Fitting an antibody to a Vibrio helix-turn-helix domain protein

How does an antibody grip a surface where charges, greasy side chains and exposed backbone lie side by side? This site on a Vibrio helix-turn-helix domain protein poses that problem across several helices and their connecting loops. Covering a polar group strips away its water, a cost that a well-placed partner must repay.

Target sequence: MITIGERIKAARKAANLTVCDMLIPMGVSRSTYTAIERGKSDIKVTQLLKIADITNASFTYLATGEGYSSSQVSMINTLINNTMCGLSQIHTEVNKA

Starting antibody Fv: VH: EVQLVESGGGLVQPGGSLRLSCAASGFTISDYATHWVRQAPGKGLEWVASIRPFSGFISYADSVKGRFTISADTSKNTAYLQMNSLRAEDTAVYYCARAPRTPVGYITTLVMDYWGQGTLVTVSS VL: DIQMTQSPSSLSASVGDRVTITCRASQSSVYNYVAWYQQKPGKAPKLLIYSNTNLASGVPSRFSGSRSGTDFTLTISSLQPEDFATYYCQQTFDSRDYTFGQGTKVELK

Predicted starting complex, target first:
């Protein structure tokens, strides 16, 4: 029901950001960005990761509409602490695309 | 071991400039957000500026916008705060801090888990 | 700017007392998450609580955090001698501003 574009818009507003605030960090035009929020344009994984980083929204929530449970948060925090290079590898692989 | 070491503080006249450095060791600075936080003598903590690790998104407190510039040099594993047009009210101890991305429910928090010892900037006429 | 109003500004307490510090956000959001920091004189702040309720590594279990609406609370269940310090809350949900509360100084009675 709620689209990825609608989740992106909600996350941006919850972070107290305007459309203008997103343009330079994402490297996109206003029309391209608004098309993403309206669901009129496919979003690249690298763009979605940038939105998550800018807005403080969970990447999993933006991508799927699902948040983390309490047990998932505990497990993810443990994985982050023990596998910090995994996030670097994802960032590197995404930027190759 | 994780360490952050600030340097570059000192005495400067109003209108002058200083560049603060935050040397990171035990982690790669570009994998974390970096924050600058200042504390005027006898006062509380005031957030100054941040740079995000993946997007490079930068934000500044209104009190320093247009005068201060945050940056990072990955090759030196060091973050910087360029302070221009300094005023007496900029007198403070300046801390740098790192923040990992920590998912919680529908968001990712950026909480300052490690701090440097601070460097004193005194702006005096 | 999101304002964080912290109360009280100072308090006096004895070892063994239960201490409660409150921080109020100026705006409501489903994404209201705060952190709590401890600072001793001449030292950098130390993270105590992240995401409202989660203890940072190495923080004693006598520290706890909670949220009710726009009110965020740090509780020390039984104050110890090393807990006399200044405590700060910080909001982390506004991407353009990482505002701190003004601090609460906890002093020996």
């Amino acid at each position: 029901m709620i689209t990825i574009g609608e989740r992106i818009k909600a996350a941006r507003k919850a972070a107290n950001l305007t459309v203008c605030d997103m343009l330079i960090p994402m490297g996109v035009s206003r029309s391209t960005y608004t098309a993403i929020e309206r669901g009129k344009s496919d979003i690249k994984v690298t763009q979605l990761l940038k939105i998550a980083d800018i807005t403080n929204a969970s990447f999993t929530y933006l991508a799927t509409g699902e948040g983390y449970s309490s047990s998932q948060v505990s497990m993810i925090n443990t994985l982050i602490n023990n596998t910090m290079c995994g996030l670097s590898q994802i960032h590197t692989e995404v930027n190759k695309a | 071991e994780v360490q952050l070491v600030e340097s570059g503080g000192g005495l400067v006249q109003p209108g002058g400039s200083l560049r603060l450095s935050c040397a990171a060791s035990g982690f790669t600075i570009s994998d974390y957000a970096t924050h600058w936080v200042r504390q005027a003598p006898g006062k509380g903590l005031e957030w100054v500026a941040s740079i995000r690790p993946f997007s490079g998104f930068i934000s500044y407190a209104d009190s320093v916008k247009g005068r201060f510039t945050i940056s990072a040099d990955t090759s030196k594993n060091t973050a910087y705060l360029q302070m221009n047009s300094l005023r007496a009210e900029d007198t403070a101890v300046y801390y740098c801090a790192r923040a990992p991305r920590t998912p919680v429910g529908y968001i990712t928090t950026l909480v300052m888990d490690y701090w440097g010892q601070g460097t004193l900037v005194t702006v005096s006429s | 700017d999101i304002q964080m109003t912290q109360s009280p500004s100072s308090l006096s307490a004895s070892v063994g007392d239960r201490v409660t510090i409150t921080c109020r956000a100026s705006q409501s959001s489903v994404y209201n998450y705060v952190a709590w920091y401890q600072q001793k004189p001449g030292k950098a702040p130390k993270l105590l609580i992240y995401s409202n309720t989660n203890l940072a590594s190495g923080v004693p279990s006598r520290f706890s955090g909670s949220r009710s609406g726009t009110d965020f609370t740090l509780t020390i269940s039984s104050l110890q001698p090393e807990d006399f310090a200044t405590y700060y809350c910080q909001q982390t949900f506004d991407s353009r501003d990482y505002t701190f509360g003004q601090g609460t100084k906890v002093e020996l009675k």

All structures and binding effects here are computed, not measured. Antibody residues are marked heavy or light and numbered sequentially along each chain; unmarked residues are the target's. Each variant is built on the best design so far and compared with it.

Problem: Is heavy T108→R likely to strengthen binding?

Solution: Yes, likely, and the swap is carried forward. In CDR-H3, the threonine's backbone hydrogen bond with N56 gives way to an arginine resting against A15. The pose shifts, light R96 presses against D21, and the heavy loop loses backbone bonds to S58 and Y68. These contacts do not readily explain the gain.

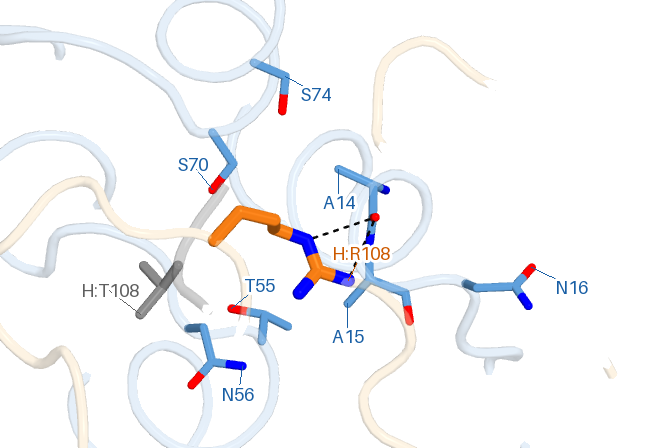
Heavy T108→R near A15 and N56, with the old side chain gray, the new one orange and target residues blue. Throughout, dashed lines are the polar contacts of just the one model drawn; the discussion ignores those that don't recur across predictions.

Problem: Would the antibody bind better or worse after heavy F54→G and I107→A with light N52→I and F93→Y?

Solution: Far worse, the prediction says, with no reliable pose. Heavy F54 in CDR-H2 lies against L49, K50 and D53, and glycine has nothing to replace its ring. That is a plausible cause, since light F93 only grazes A15 and the other positions lack steady contact, but no swap is tested separately.

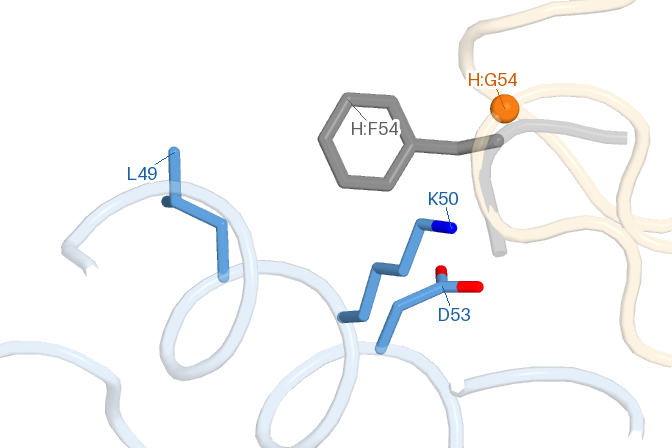
Heavy F54→G beside L49, K50 and D53, overlaid on the earlier pose.

Problem: Is predicted binding gained or reduced with heavy R108→I?

Solution: Reduced. The arginine touches A15, and a greasy isoleucine might seem a natural neighbor for alanine, yet the placement becomes uncertain. Perhaps this position prefers a long, flexible side chain to one branched near the backbone. Arginine stays.

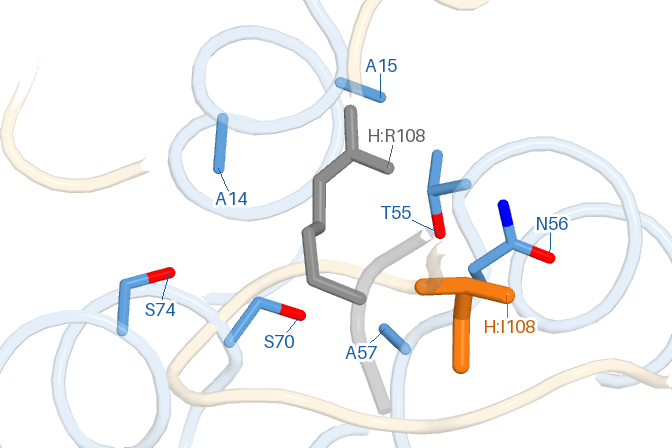
Heavy R108→I near A15 and N56, overlaid on the earlier pose.

Problem: Could heavy F57→G and Y106→F with light D94→H weaken the modelled interaction?

Solution: Yes, it likely weakens greatly, and no dependable pose emerges. Heavy F57 covers the hydrophobic patch of L17, P25 and I54, heavy Y106 now touches V73, and light D94 hydrogen-bonds to N16. Removing the ring from the patch looks costly, though the other swaps may share the blame.

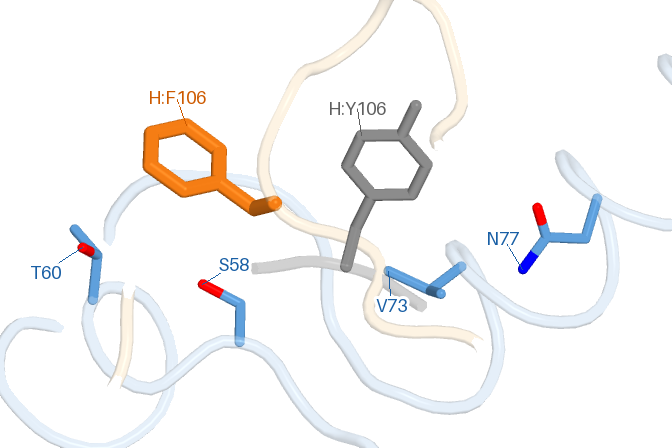
Heavy Y106→F with S58, T60, V73 and N77.

Problem: Do heavy F57→K and light Y31→F and R96→Y hurt predicted binding?

Solution: Yes, badly, leaving the pose unresolved. Lysine brings a charge to the position facing the hydrophobic patch, light R96 gives up the charge that pairs with D21, and light Y31, against A14, loses its hydroxyl. Any of these could contribute.

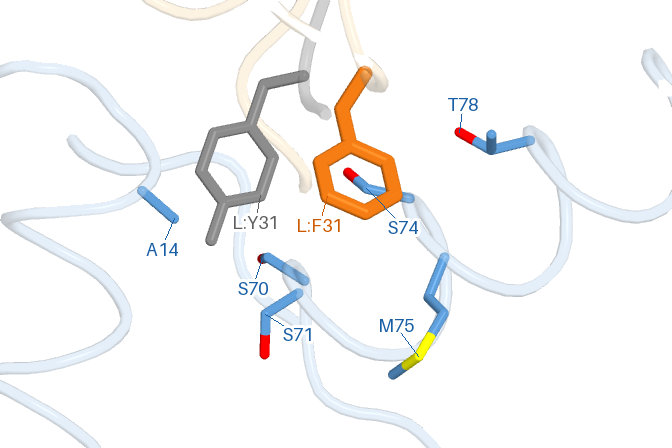
Light Y31→F near A14, S70 and S74, overlaid on the earlier pose.

Problem: In which direction do heavy F54→E, S55→T and R108→L with light V30→I shift predicted affinity?

Solution: Steeply downward, without a trustworthy pose. Glutamate replaces a ring next to the acidic D53, inviting repulsion, while threonine may crowd the hydrogen bonds heavy S55 makes to that same residue. The arginine beside A15 also goes, and light V30 only brushes S74. The effects cannot be separated.

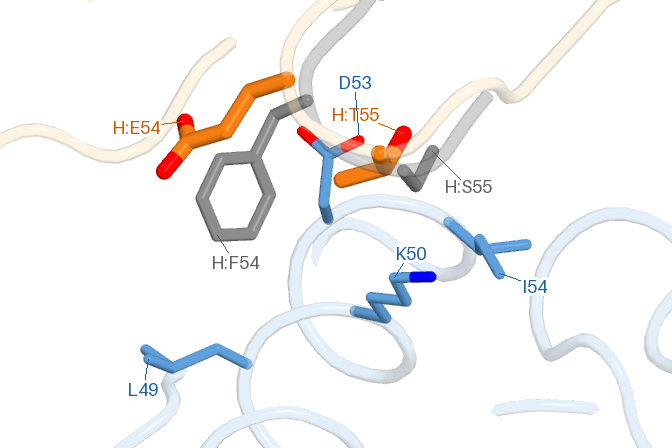
Heavy S55→T and F54→E beside L49, K50, D53 and I54, overlaid on the earlier pose.

Problem: Is light D97→I likely to strengthen binding?

Solution: Yes, likely, and it is kept. Neither side chain at this CDR-L3 position steadily touches the target, so the effect is presumably indirect. Heavy P103 gains contact with N56 and A57, and heavy F57 with D21, while heavy F57, light S95 and light R96 let go of L17.

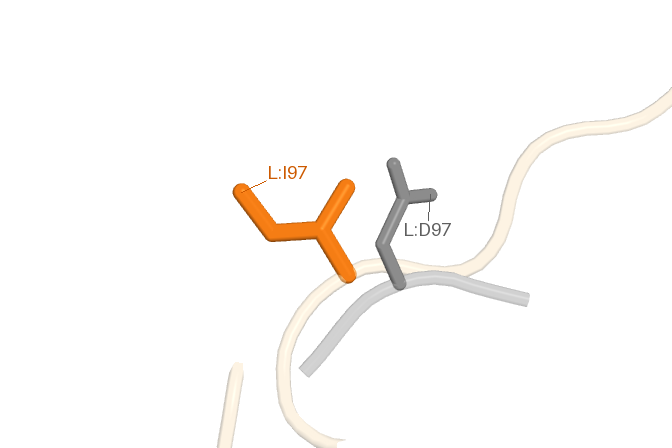
Light D97→I, with no target residue close enough to draw.

Problem: Would the antibody bind better or worse after heavy Y106→N?

Solution: Worse, in the model, so tyrosine stays. Its ring now lies against Y68, whereas the smaller asparagine finds no steady partner. Heavy P103 also leaves N56 and A57, and new contacts from heavy I107 to V73 and heavy R108 to S70 apparently fail to compensate.

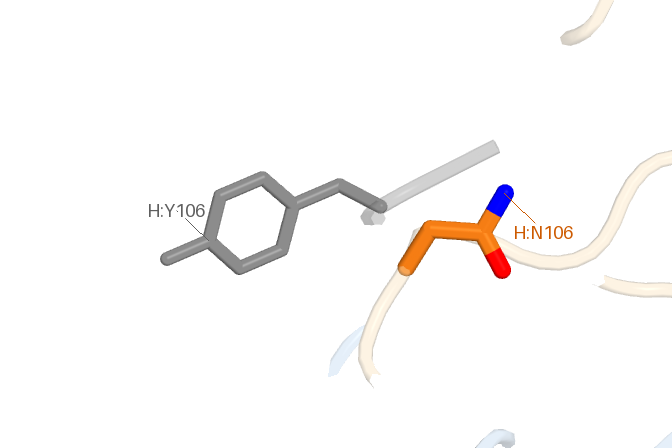
Heavy Y106→N, with no target residue close enough to draw.

Problem: Is predicted binding gained or reduced with heavy P53→E, V104→L and Y106→N?

Solution: Gained, and all are carried forward. Heavy position 106 trades contact with Y68 for V73, and heavy F57 regains L17, although light N32 loses hydrogen bonds to S74 and T78. Neither heavy position 53 nor 104 touches the target steadily. Yet the asparagine alone scores as a setback, so one or both companions evidently matter, perhaps by reshaping the loops.

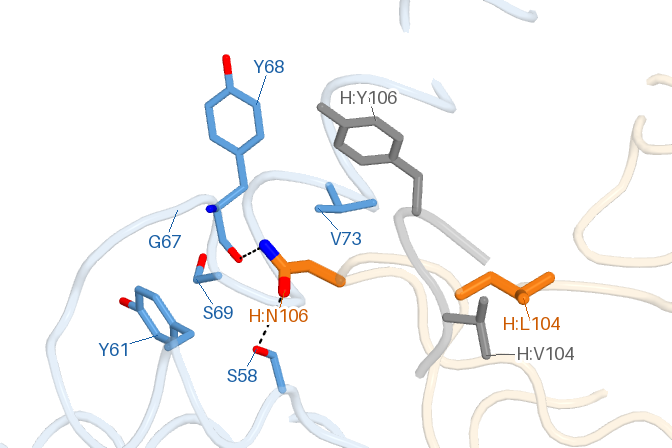
Heavy Y106→N and V104→L near S58, Y61, Y68 and V73.

Problem: Could heavy P100→V and T109→I weaken the modelled interaction?

Solution: Unlikely; they should strengthen it, and both are kept. These CDR-H3 positions give up a faint touch and a backbone hydrogen bond, respectively, with N56. The pose shifts: heavy R52 bonds to N56 as heavy R101 releases it, heavy F54 meets K50, and heavy L104 reaches S70. The benefit may lie in how the loop sits.

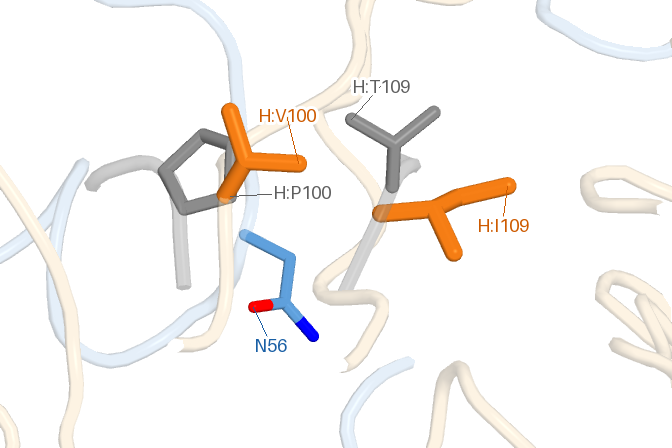
Heavy T109→I and P100→V near N56.

Problem: Do heavy I29→L and light T53→S hurt predicted binding?

Solution: Yes, severely. These mild swaps in CDR-H1 and CDR-L2 have no steady target contact before or after. Even so, heavy L104 loses V73, light Y31 loses A14, and light Y33 loses its hydrogen bond to S70. Altered loop support is possible, but the contacts leave the cause unclear.

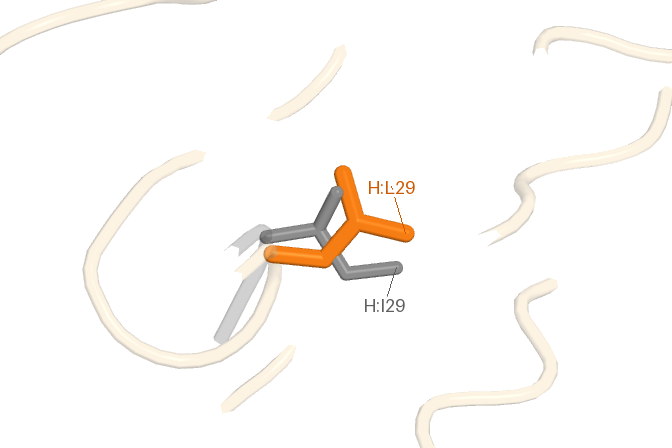
Heavy I29→L, with no target residue close enough to draw.

Problem: In which direction do heavy A33→S, F57→Y and T102→V with light V30→I shift predicted affinity?

Solution: Upward, making this the best design so far. Tyrosine keeps an aromatic ring over L17, P25 and I54, and light I30 just reaches S70 and S71. Heavy positions 33 and 102 make no steady contact. So little changes at the interface that no single swap can take the credit.

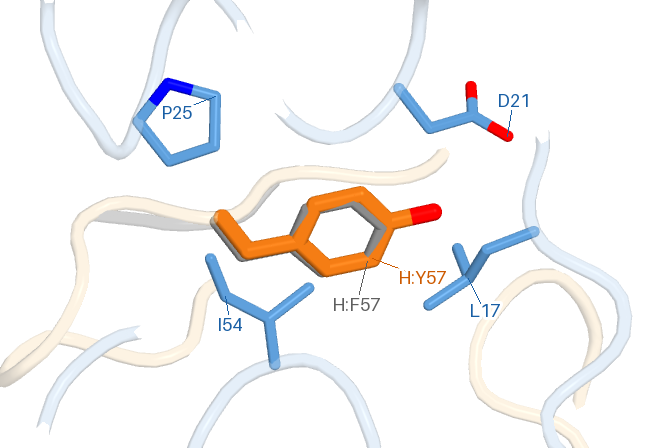
Heavy F57→Y with L17, D21, P25 and I54.

Problem: Are heavy S55→F and R108→T with light R96→V likely to strengthen binding?

Solution: No, they probably weaken it greatly, and the pose is uncertain. Heavy S55 nestles against K50, D53 and I54, hydrogen-bonding to D53; phenylalanine adds bulk and removes the hydroxyl. Threonine also undoes the earlier gain at heavy 108, whose backbone now bonds to N56. Light R96 is by now only a marginal contact.

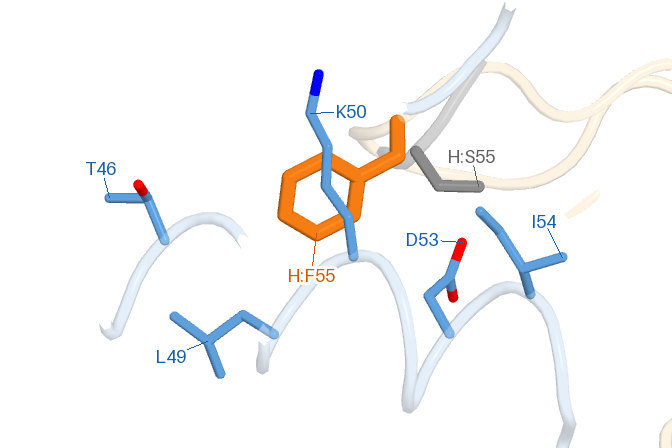
Heavy S55→F beside K50, D53 and I54, overlaid on the earlier pose.

Problem: Would the antibody bind better or worse after heavy N106→G?

Solution: Much worse, by prediction. The asparagine has by now settled against Y61, G67 and Y68, with backbone bonds to S58 and Y68 and a side-chain bond to the Y68 backbone. Glycine retains only the S58 bond, and light Y33 loses S70. In this loop arrangement, the amide seems to secure the fit.

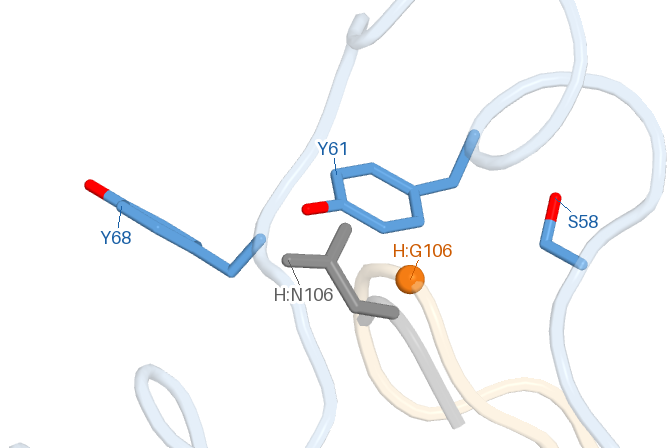
Heavy N106→G with S58, Y61 and Y68.

Problem: Is predicted binding gained or reduced with heavy G56→D and light F93→L and D94→E?

Solution: Sharply reduced, with no convincing pose. Light F93 now lies against A14, A15 and N56, and light D94 hydrogen-bonds to N16. Leucine changes the shape of one contact and glutamate the reach of the other, while heavy G56 acquires a charge near P25. Which matters most is unknown.

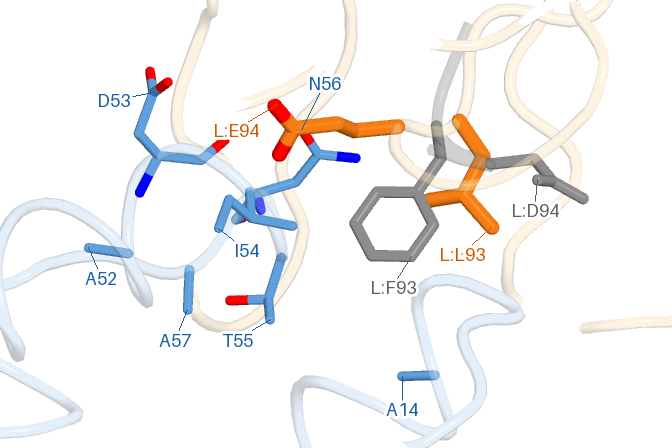
Light F93→L and D94→E near A14, D53 and N56, overlaid on the earlier pose.

Problem: Could heavy R52→N weaken the modelled interaction?

Solution: Yes, it likely weakens drastically, and the placement becomes unreliable. From CDR-H2, the arginine hydrogen-bonds to both N56 and the backbone of D53. Asparagine can donate hydrogen bonds too, but is probably too short to bridge these partners.

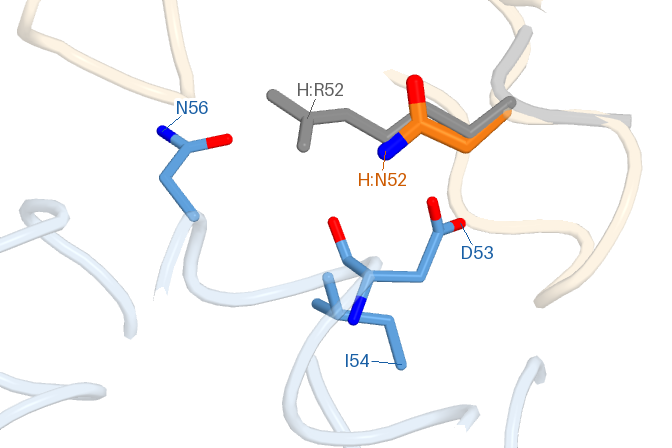
Heavy R52→N near D53, I54 and N56, overlaid on the earlier pose.

Problem: Does heavy R101→Y hurt predicted binding?

Solution: Yes, greatly. The arginine forms a salt bridge with D53, whereas neutral tyrosine merely skims D53 and N56. Heavy R108 takes over the salt bridge, but heavy N106 loses contact with G67 and Y68, and heavy L104 with S70. Where the charge comes from appears to matter for the whole loop.

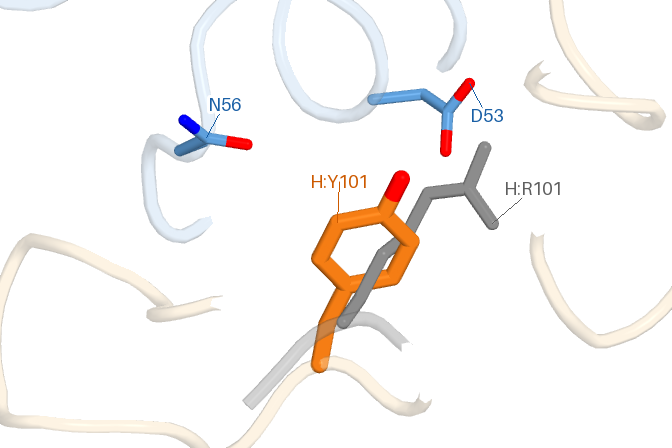
Heavy R101→Y with D53 and N56.

Problem: In which direction do heavy Y57→F and N106→P shift predicted affinity?

Solution: Far downward, so neither is kept. Phenylalanine still covers L17, P25 and I54. Proline keeps Y61 and the backbone bond with S58 but loses G67 and Y68. Lacking both a backbone NH and a side-chain amide, it is the likelier culprit, though it is not tested alone.

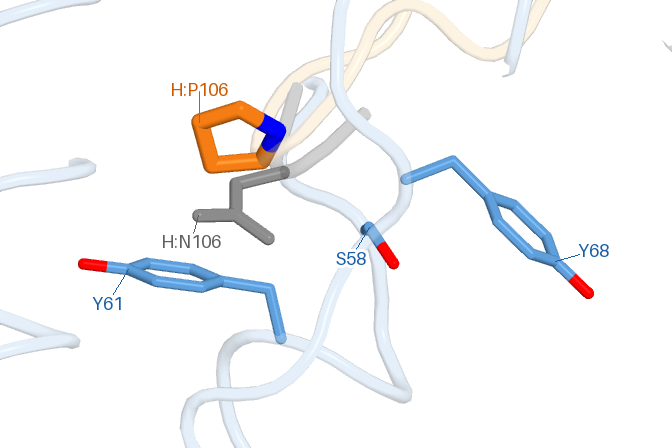
Heavy N106→P with S58, Y61 and Y68.

The best design overall carries heavy A33→S, P53→E, F57→Y, P100→V, T102→V, V104→L, Y106→N, T108→R and T109→I, with light V30→I and D97→I. It is predicted to bind far better than the start, with a confidently modelled interface.

Final design: VH: EVQLVESGGGLVQPGGSLRLSCAASGFTISDYSTHWVRQAPGKGLEWVASIREFSGYISYADSVKGRFTISADTSKNTAYLQMNSLRAEDTAVYYCARAVRVPLGNIRILVMDYWGQGTLVTVSS VL: DIQMTQSPSSLSASVGDRVTITCRASQSSIYNYVAWYQQKPGKAPKLLIYSNTNLASGVPSRFSGSRSGTDFTLTISSLQPEDFATYYCQQTFDSRIYTFGQGTKVELK

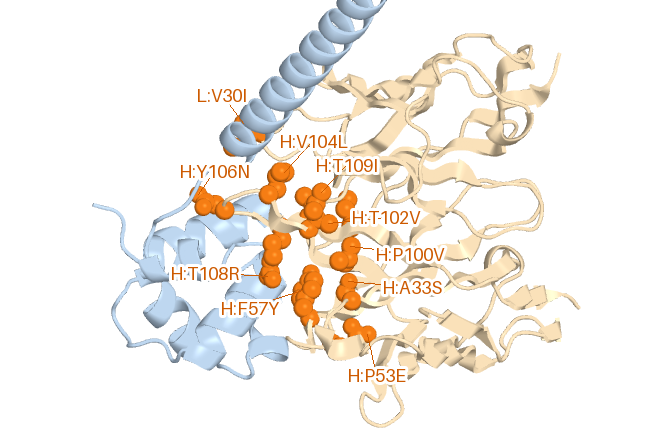
The final complex, with the target pale blue, the antibody pale orange and side chains that differ from the start as orange spheres.

What, then, does this target want? The predictions favor surrounding D53 and N56 with polar partners: arginines at heavy 52 and 101, a small serine at heavy 55, and the backbone of heavy R108. They favor asparagine at heavy 106 against S58 and Y68, but only once the surrounding swaps are in place. On evidence from combined swaps, they also favor aromatic rings at heavy 54 against L49 and K50, heavy 57 over L17, P25 and I54, and light 93 against A14 and A15. Light D94, S95 and Y33 complete the modelled interface with hydrogen bonds to N16, N56 and S70.

The predictions discourage replacing those arginines, putting glycine or a charge in place of the heavy-chain rings, enlarging heavy 55, and using glycine or proline at heavy 106. They also counsel care with residues that never touch the target, since swaps there move computed binding in both directions.